# Designing an antibody against an archaeal YbaK protein

The target is an archaeal YbaK/prolyl-tRNA synthetase associated region.

Target sequence: MKGVEWLRRYIKEECIDAEIIEVGKASTVNEAAKELSCSKREIIKSVVLVAEGEAVVAIVDGSSSVDLKRVEKLIGKNVRIARREEVLQLTGFPAGGVPPVGHDCRVFIDERVLKNERVYGGGGDERHLLSISPSEIVRVGAAVVRIRK

Starting antibody Fv, numbered sequentially along each chain: VH: EVQLQESGPSLVKPSQTLSLTCSVTGDSVTSGFWSWIRKFPGNKLEYMGYIHSDGSTNYHPSLKSRISITRDTSKNQYYLQLNSVTTEDTATYYCARFPYDYWGQGTSVTVSS VL: DIVLTQSPATLSVTPGDSVSLSCRASQSVKDQLHWYQQKSHESPRLLIKYARIRNSGIPSRFSGSGSGTDFTLSINSVETEDFGMYFCQQTLGRSWTFGGGTKLEIK

Here is the predicted structure of the unmutated complex.
């Protein structure tokens, strides 16, 4: 299982411009935005999808949701949202803590996320967030596409 | 529709600085990755670098000591400066948005005495 | 730097033929591989992004496959407007590179 300390090691080893932040409770977009005193547009969600047996992570900002039809069109496969109990097996991270980097899944990032200088996503578990530049998510392999509704 | 247009000198002397402008319409240079690419005689393409919406830059290592990419958001333009040019910098220079679905028409630059 | 080797360097075909162009990376680039077409006196045109995703407005006769180190651009039933140069590009990490190109020409 990958957790906060594995993620901390990963960002150091990959020289990623990112910081793990300990928080009280931030398992929802509203909780994260309140905890950080930031806008929902600066919060990102790593939505875990299953595409005919393949794990795919779709990243959108907190003011939007993933358009599954757009993802299906991009990859040519039927897509569903992973069940909570599947997330750990698919990503190595617990549900509610999936970071935008550090898993081996195919990653799509929505174009609008790139408008932010800095974003906040899952930090390895439900009590941590990852502060990261969107350019670092792209640098380590995310595909830049339109996938928000 | 997004459009990009390069402008600048067509002839530069060795050891001088090459300065090019990319003028963008239909999108903001504060959104996404804005790149410079060049095509050498002999049809070889080289990525040079980009500037991202957060102001951060990425430069190809072979150019890192000589290249600067900047922008002016009020004019919706971004710029290339390449210092200490030689005849090996003779190329067609393109500006492009990543993923490179929008390219300028290219501007031919010759480095010659 | 990650070297992209495109083969063949030149491919001579008759309109209506189906062809495959190869791009091989010196190390894994995951899915961060893109294909461009460039005709004489034109700017490059994005065909396929992220190995397998056709860009908007690109005819369905173009398709991409592969991941990691071995990538293929396929053109099913080549048309006369398809002749020109084809380039692959990888965008993993900080040192983005292009392949040397494949020229598709009429036989």
């Amino acid at each position: 299982m990958k957790g906060v300390e594995w993620l901390r090691r990963y960002i150091k080893e990959e020289c990623i411009d990112a910081e793990i932040i300990e928080v009280g409770k931030a398992s929802t977009v509203n909780e994260a935005a309140k905890e950080l005193s930031c806008s929902k547009r600066e919060i990102i969600k790593s939505v875990v999808l299953v595409a005919e047996g393949e794990a795919v992570v779709a990243i959108v900002d907190g003011s939007s949701s993933v358009d599954l039809k757009r993802v299906e069109k991009l990859i040519g496969k039927n897509v569903r949202i992973a069940r909570r109990e599947e997330v750990l097996q698919l990503t190595g991270f617990p549900a509610g803590g999936v970071p935008p980097v550090g898993h081996d899944c195919r990653v799509f990032i929505d174009e609008r996320v790139l408008k932010n200088e800095r974003v906040y996503g899952g930090g390895g578990d439900e009590r941590h967030l990852l502060s990261i530049s969107p350019s670092e998510i792209v640098r380590v392999g995310a595909a830049v596409v339109r996938i928000r509704k | 529709e997004v459009q990009l247009q390069e402008s600048g000198p067509s002839l530069v002397k060795p050891s001088q600085t090459l300065s090019l402008t990319c003028s963008v319409t239909g999108d903001s240079v504060t959104s996404g990755f804005w790149s410079w690419i060049r095509k050498f005689p002999g049809n070889k393409l080289e990525y040079m670098g980009y500037i991202h919406s957060d102001g951060s830059t990425n430069y190809h290592p072979s150019l890192k000591s000589r290249i600067s990419i900047t922008r002016d958001t009020s004019k919706n333009q971004y710029y290339l400066q390449l210092n200490s040019v030689t005849t090996e910098d003779t190329a067609t220079y393109y500006c492009a948005r990543f993923p490179y679905d929008y390219w300028g028409q290219g501007t031919s630059v010759t480095v010659s005495s | 730097d990650i070297v992209l080797t495109q083969s063949p360097a030149t491919l001579s075909v008759t309109p209506g033929d189906s062809v495959s162009l190869s791009c091989r990376a010196s190390q894994s680039v995951k899915d961060q591989l893109h294909w461009y077409q460039q005709k004489s006196h034109e700017s490059p045109r994005l065909l396929i992004k992220y190995a397998r995703i056709r860009n908007s407005g690109i005819p369905s006769r173009f398709s991409g496959s592969g991941s990691g180190t071995d990538f293929t651009l396929s053109i099913n039933s080549v048309e006369t407007e398809d002749f020109g140069m084809y380039f692959c590009q990888q965008t993993l990490g900080r040192s983005w590179t292009f392949g040397g190109g494949t020229k598709l020409e009429i036989k």

All the structures and outcomes here are computed predictions, and none has been checked by experiment.

## The light-chain loops

What happens on changing light aspartate 31 to lysine? The aspartate, in CDR-L1, forms a salt bridge with the target's Arg106. Compared with the starting design, our first template, the mutation is predicted to impair binding severely. The variant cannot be placed reliably on the target, probably because an attraction between opposite charges has become a repulsion.

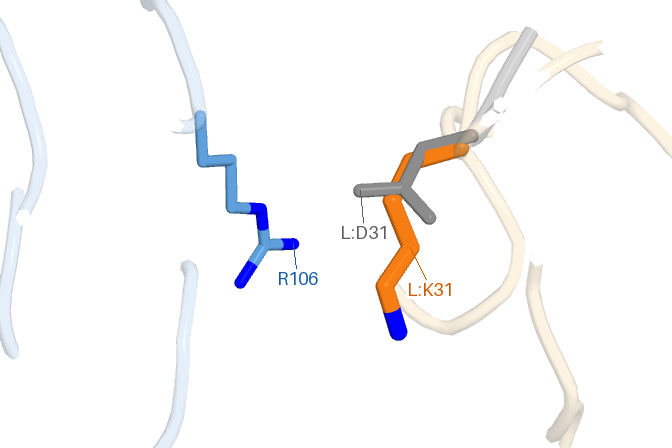
Light aspartate 31 (gray) to lysine (orange), overlaid on the template's pose, with target Arg106 (blue). In every panel, a dashed line is a polar contact in that particular model; a bond that most other predictions lack is treated as absent in the text.

How does light tyrosine 50 to arginine fare? This CDR-L2 tyrosine rests against target Ala143 and hydrogen-bonds to the backbone of Val144. Predicted binding is greatly impaired, and no dependable pose emerges. A flexible, charged chain is likely a poor substitute for a ring beside these nonpolar strand residues.

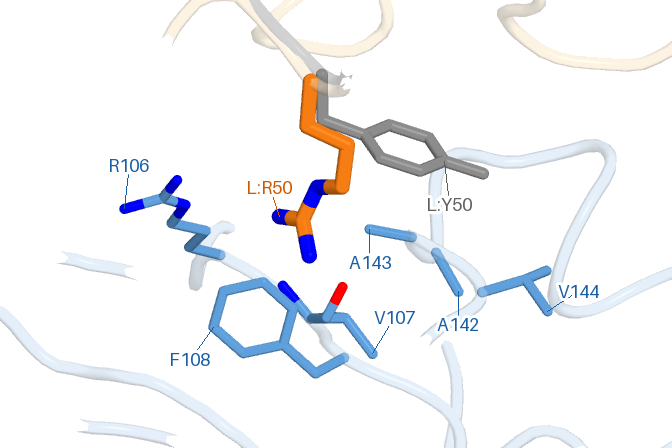
Light tyrosine 50 to arginine, overlaid on the template's pose, with target Arg106, Phe108, Ala143 and Val144.

What about light isoleucine 53 to glutamine, in the same loop? The isoleucine lies against the target's Leu74. This mutation is also predicted to impair binding sharply. The pose becomes uncertain, and a plausible cause is that a polar amide cannot replace the hydrophobic contact with leucine.

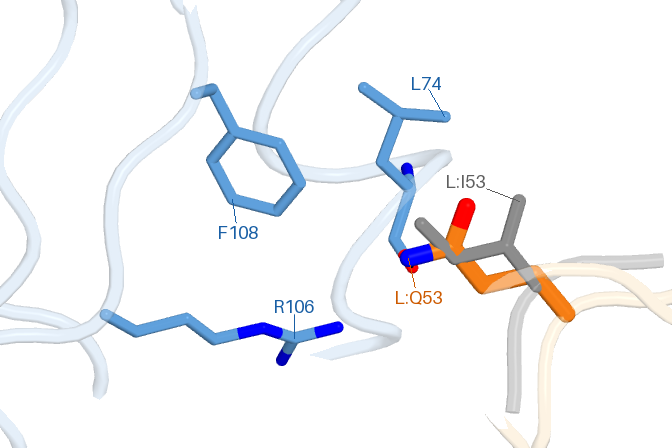
Light isoleucine 53 to glutamine, with target Leu74, Arg106 and Phe108.

In CDR-L3, what comes of light arginine 94 to tryptophan? The arginine leans on target Arg139, although both are positively charged. The prediction is a large impairment of binding, with no trustworthy pose to explain it. Arginine apparently contributes more here than the nearby like charge costs, or else tryptophan is too bulky.

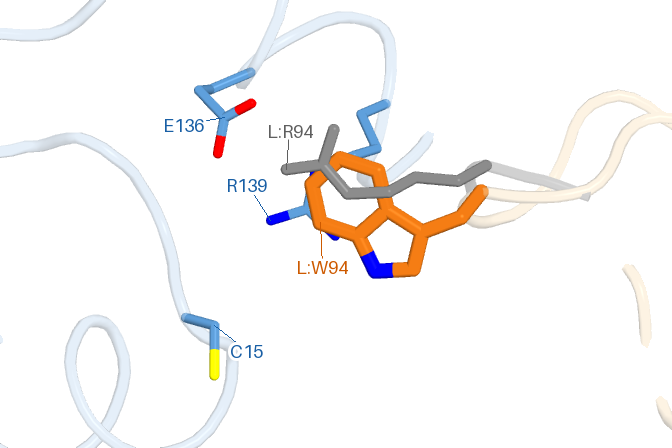
Light arginine 94 to tryptophan, overlaid on the template's pose, with target Cys15, Glu136 and Arg139.

Next door, what does light glycine 93 to serine do? The glycine's backbone hydrogen-bonds to the backbone of target Arg139. Small as it is, the mutation is predicted to impair binding badly, and the antibody's placement becomes unclear. Glycine can adopt backbone angles that other residues resist, and the loop may need that freedom. The starting design remains the template.

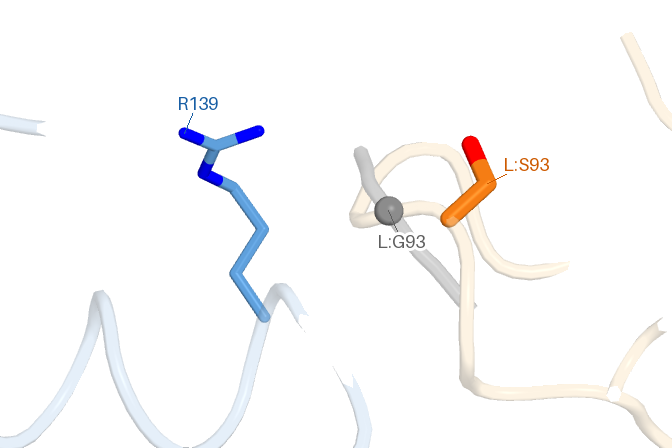
Light glycine 93 to serine, overlaid on the template's pose, with target Arg139.

## Heavy-chain loops H1 and H2, and light-chain loop L3

What is the effect of heavy aspartate 54 to serine? In CDR-H2, the aspartate touches target Glu117 and hydrogen-bonds to Ser133. The mutation is predicted to improve binding, and the variant becomes the template. Serine keeps the Glu117 contact without the hydrogen bond, which suggests that removing a negative charge beside the glutamate is worth more than that bond.

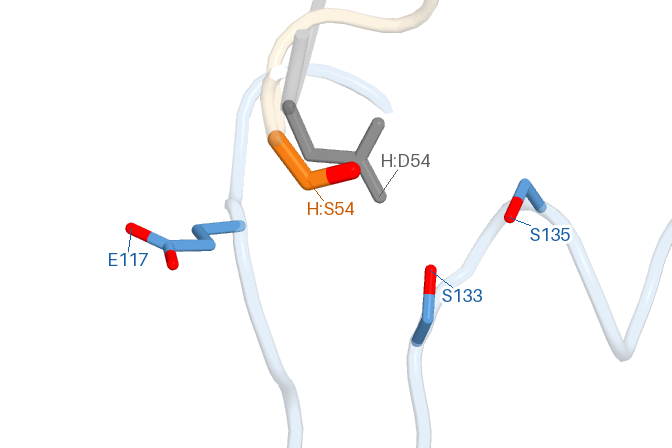
Heavy aspartate 54 to serine, with target Glu117, Ser133 and Ser135.

How does this template respond to heavy glycine 32 to isoleucine? The CDR-H1 glycine only grazes the target's Leu114. Predicted binding improves, so this mutation is carried forward too. Isoleucine settles against Leu114, probably burying hydrophobic surface that glycine, having no side chain, leaves uncovered.

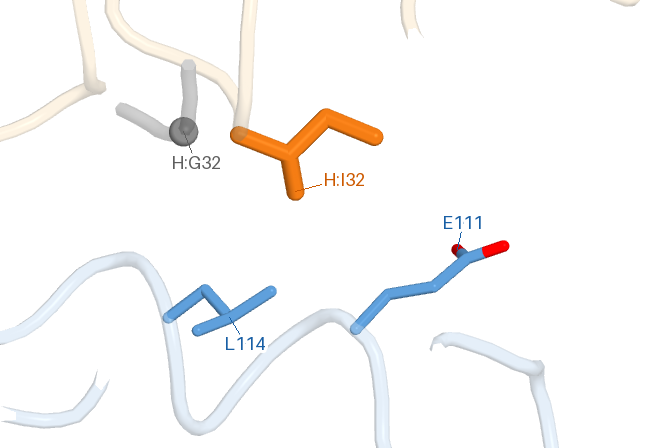
Heavy glycine 32 to isoleucine, with target Glu111 and Leu114.

With both heavy-chain mutations in place, how does light glycine 93 to serine fare? The glycine still makes its backbone hydrogen bond to target Arg139. Once more, serine is predicted to impair binding severely. It holds no stable contact with the target, and heavy Pro99, in CDR-H3, loses its contact with target Val144. The disturbance seems to spread beyond the mutated loop.

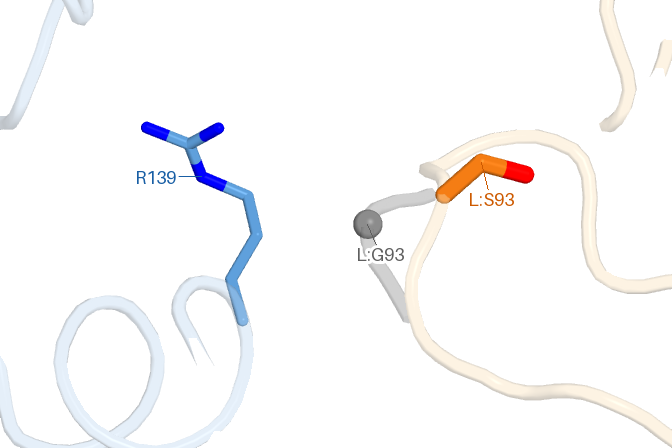
Light glycine 93 to serine, with target Arg139.

What follows from heavy serine 31 to leucine? In the current template, this CDR-H1 serine just brushes target Lys115. The change is predicted to impair binding and is dropped. Leucine makes fuller contact with Lys115, but light Tyr50 stops resting against target Val144. The larger side chain may shift the antibody enough to loosen the light chain's fit.

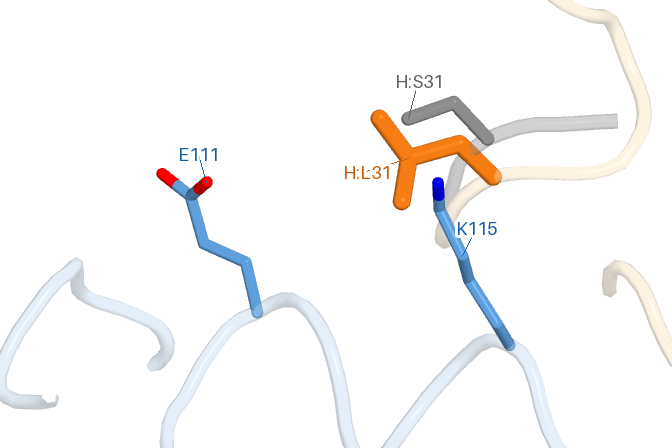
Heavy serine 31 to leucine, with target Glu111 and Lys115.

And heavy histidine 52 to tyrosine? The histidine, in CDR-H2, hydrogen-bonds to the backbone of target Leu114. Tyrosine is predicted to improve binding and joins the template. It hydrogen-bonds to the backbones of target Leu114 and Asn116 while nestling against Leu114, Pro134 and Ser135. Heavy Ile32 also gains a backbone-to-backbone hydrogen bond with Leu114. The longer aromatic side chain likely fills this spot better, with a hydroxyl that can reach the target's main chain.

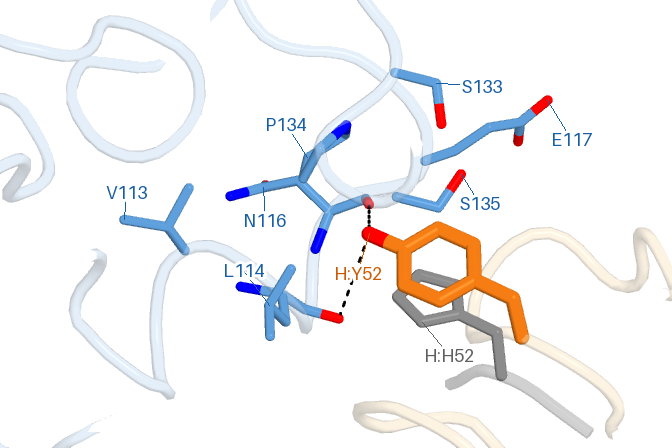
Heavy histidine 52 to tyrosine, with target Leu114, Asn116, Pro134 and Ser135.

Back in CDR-L3, what does light leucine 92 to arginine bring? The leucine sits against target Val140. A large impairment of binding is predicted. Arginine only skims target Arg139, and neighboring interactions vanish: the hydrogen bonds from light Lys30 to target Val140 and from light Gly93 to target Arg139, plus a salt bridge that light Arg94 makes with target Glu136 in this template. Trading a hydrophobic contact for more positive charge near Arg139 probably dislodges the loop.

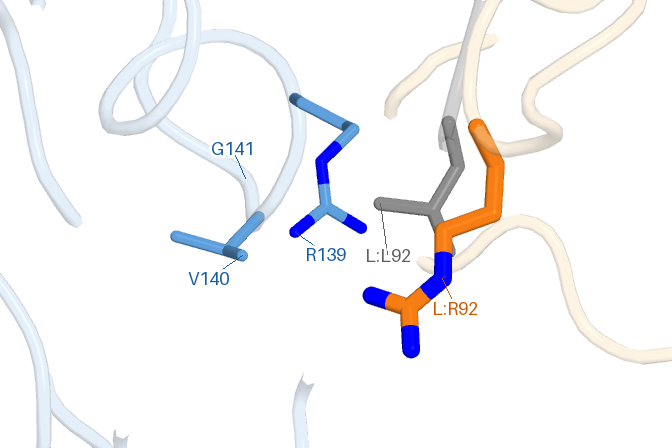
Light leucine 92 to arginine, with target Arg139, Val140 and Gly141.

What happens with light glycine 93 to tyrosine, which puts a ring on the residue bonded to target Arg139's backbone? Modelled binding is strongly impaired. Tyrosine finds no lasting contact. Light Gln32 gains a hydrogen bond to the backbone of target Gly141, but heavy Ile32 loses its backbone bond to target Leu114, and heavy Pro99 leaves target Val144. Since serine and tyrosine fare alike, the trouble may be having any side chain here.

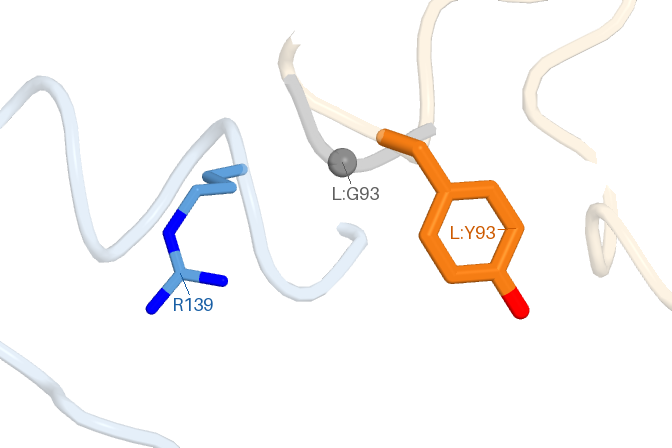
Light glycine 93 to tyrosine, with target Arg139.

How does heavy tyrosine 52 to threonine compare with the template? The tyrosine engages target Leu114, Asn116, Pro134 and Ser135. Threonine is predicted to impair binding, so tyrosine stays. The new residue makes no persistent contact, and heavy Phe98 replaces heavy Pro99 against target Val144. Threonine also carries a hydroxyl, but it is presumably too short to reach the backbone that both histidine and tyrosine find.

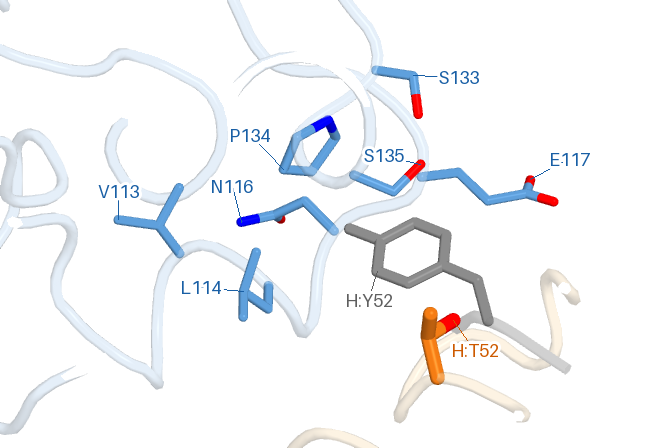
Heavy tyrosine 52 to threonine, with target Leu114, Asn116, Pro134 and Ser135.

## Polar and charged positions on both chains

What does light glutamine 32 to threonine do? This CDR-L1 glutamine lies against target Gly141 and hydrogen-bonds to the backbone of Ala142. Predicted binding is essentially unchanged, and the template keeps its glutamine. Threonine retains the Gly141 contact without the hydrogen bond, while heavy Ser53 loses its contact with target Lys115. Neither lost interaction appears decisive in this setting.

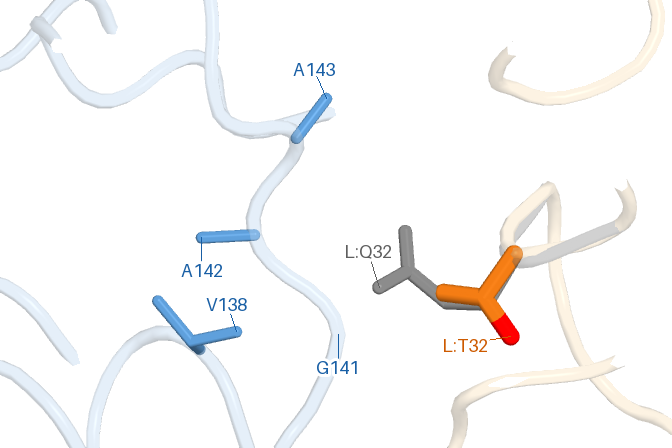
Light glutamine 32 to threonine, with target Val138, Gly141, Ala142 and Ala143.

What about light arginine 94 to proline? In this template the arginine pairs with target Glu136 as well as leaning on Arg139. The mutation is predicted to impair binding greatly. Proline loses the salt bridge and scarcely reaches Arg139, although light Gln32 gains a hydrogen bond to the backbone of target Gly141. Together with the tryptophan trial, this suggests a need for a long, positive side chain, and proline may also strain the loop.

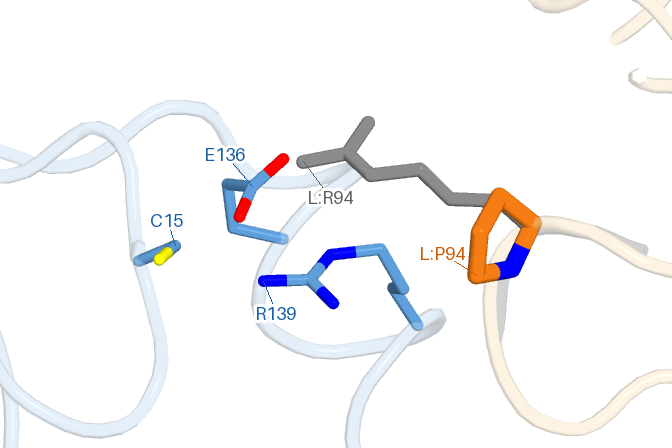
Light arginine 94 to proline, with target Cys15, Glu136 and Arg139.

In CDR-L2, how does light arginine 52 to isoleucine turn out? The arginine sits near another positive charge, target Arg106. Binding is predicted to stay about the same, so the template stands. Isoleucine makes glancing contact with target Leu74, Ile75 and Arg106, and light Gln32 gains a hydrogen bond to the backbone of target Gly141. However, heavy Ser53 and light Leu92 lose their contacts with target Lys115 and Val140, respectively. Those losses may cancel any relief from repulsion.

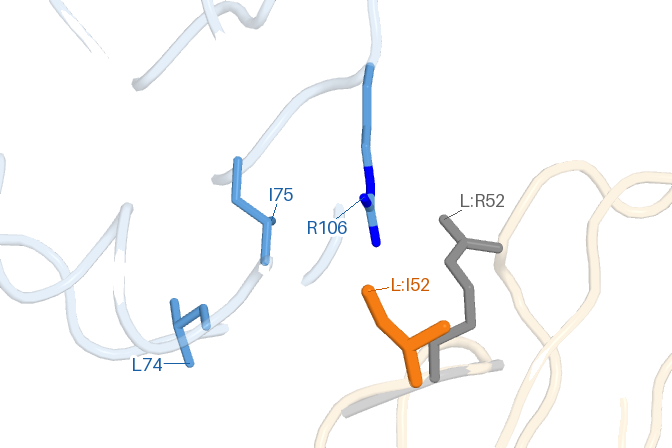
Light arginine 52 to isoleucine, with target Leu74, Ile75 and Arg106.

What results from heavy serine 53 to aspartate? The CDR-H2 serine hydrogen-bonds to the backbone of target Leu114 and touches Lys115. This mutation is predicted to impair binding. Aspartate gives up both interactions and merely grazes target Asn116 and Glu117. Heavy Asp27 gains a salt bridge with target Lys115, but heavy Ile32 loses its packing and backbone bond with target Leu114, and heavy Pro99 parts from target Val144. As at heavy position 54, a negative charge near Glu117 seems unfavorable.

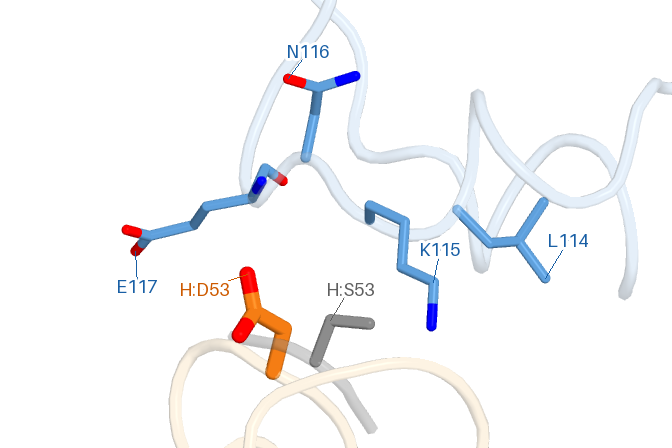
Heavy serine 53 to aspartate, with target Leu114, Lys115, Asn116 and Glu117.

## The whole interface

The best design carries three heavy-chain mutations: glycine 32 to isoleucine, histidine 52 to tyrosine and aspartate 54 to serine. Together they are predicted to improve binding greatly over the start, and the interface is modelled with confidence.

Final sequence: VH: EVQLQESGPSLVKPSQTLSLTCSVTGDSVTSIFWSWIRKFPGNKLEYMGYIYSSGSTNYHPSLKSRISITRDTSKNQYYLQLNSVTTEDTATYYCARFPYDYWGQGTSVTVSS VL: DIVLTQSPATLSVTPGDSVSLSCRASQSVKDQLHWYQQKSHESPRLLIKYARIRNSGIPSRFSGSGSGTDFTLSINSVETEDFGMYFCQQTLGRSWTFGGGTKLEIK

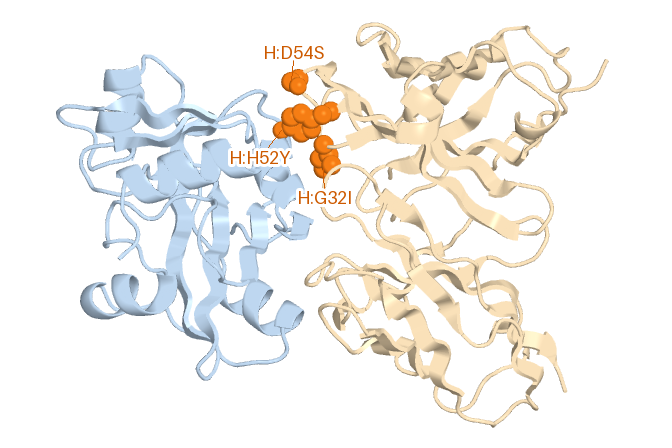
The final complex, with the target in pale blue, the antibody in pale orange and the mutated side chains as orange spheres.

On the heavy chain, the predictions favor a close fit around target Leu114. That means a hydrophobic side chain such as isoleucine at position 32, a tyrosine at 52 that both packs and reaches the target's backbone, and small, neutral serines at 31, 53 and 54. Heavy Phe33 and Pro99 add nonpolar contacts, though no trial varies them.

On the light chain, they favor keeping a negative Asp31 opposite target Arg106, an aromatic Tyr50 along target Ala143 and Val144, and hydrophobic Ile53 and Leu92 against target Leu74 and Val140. Light Gly93 and the long, positive Arg94 secure the target helix bearing Glu136 and Arg139. Light positions 32 and 52 look more forgiving, each accepting the one replacement tried.

The predictions argue against aspartate near target Glu117, leucine at heavy 31, a short side chain at heavy 52, new positive charges at light 31, 50 or 92, a polar amide at light 53, and replacing light Gly93 or Arg94. Overall, they favor contacts added around target Leu114 only when the light chain's hold is preserved.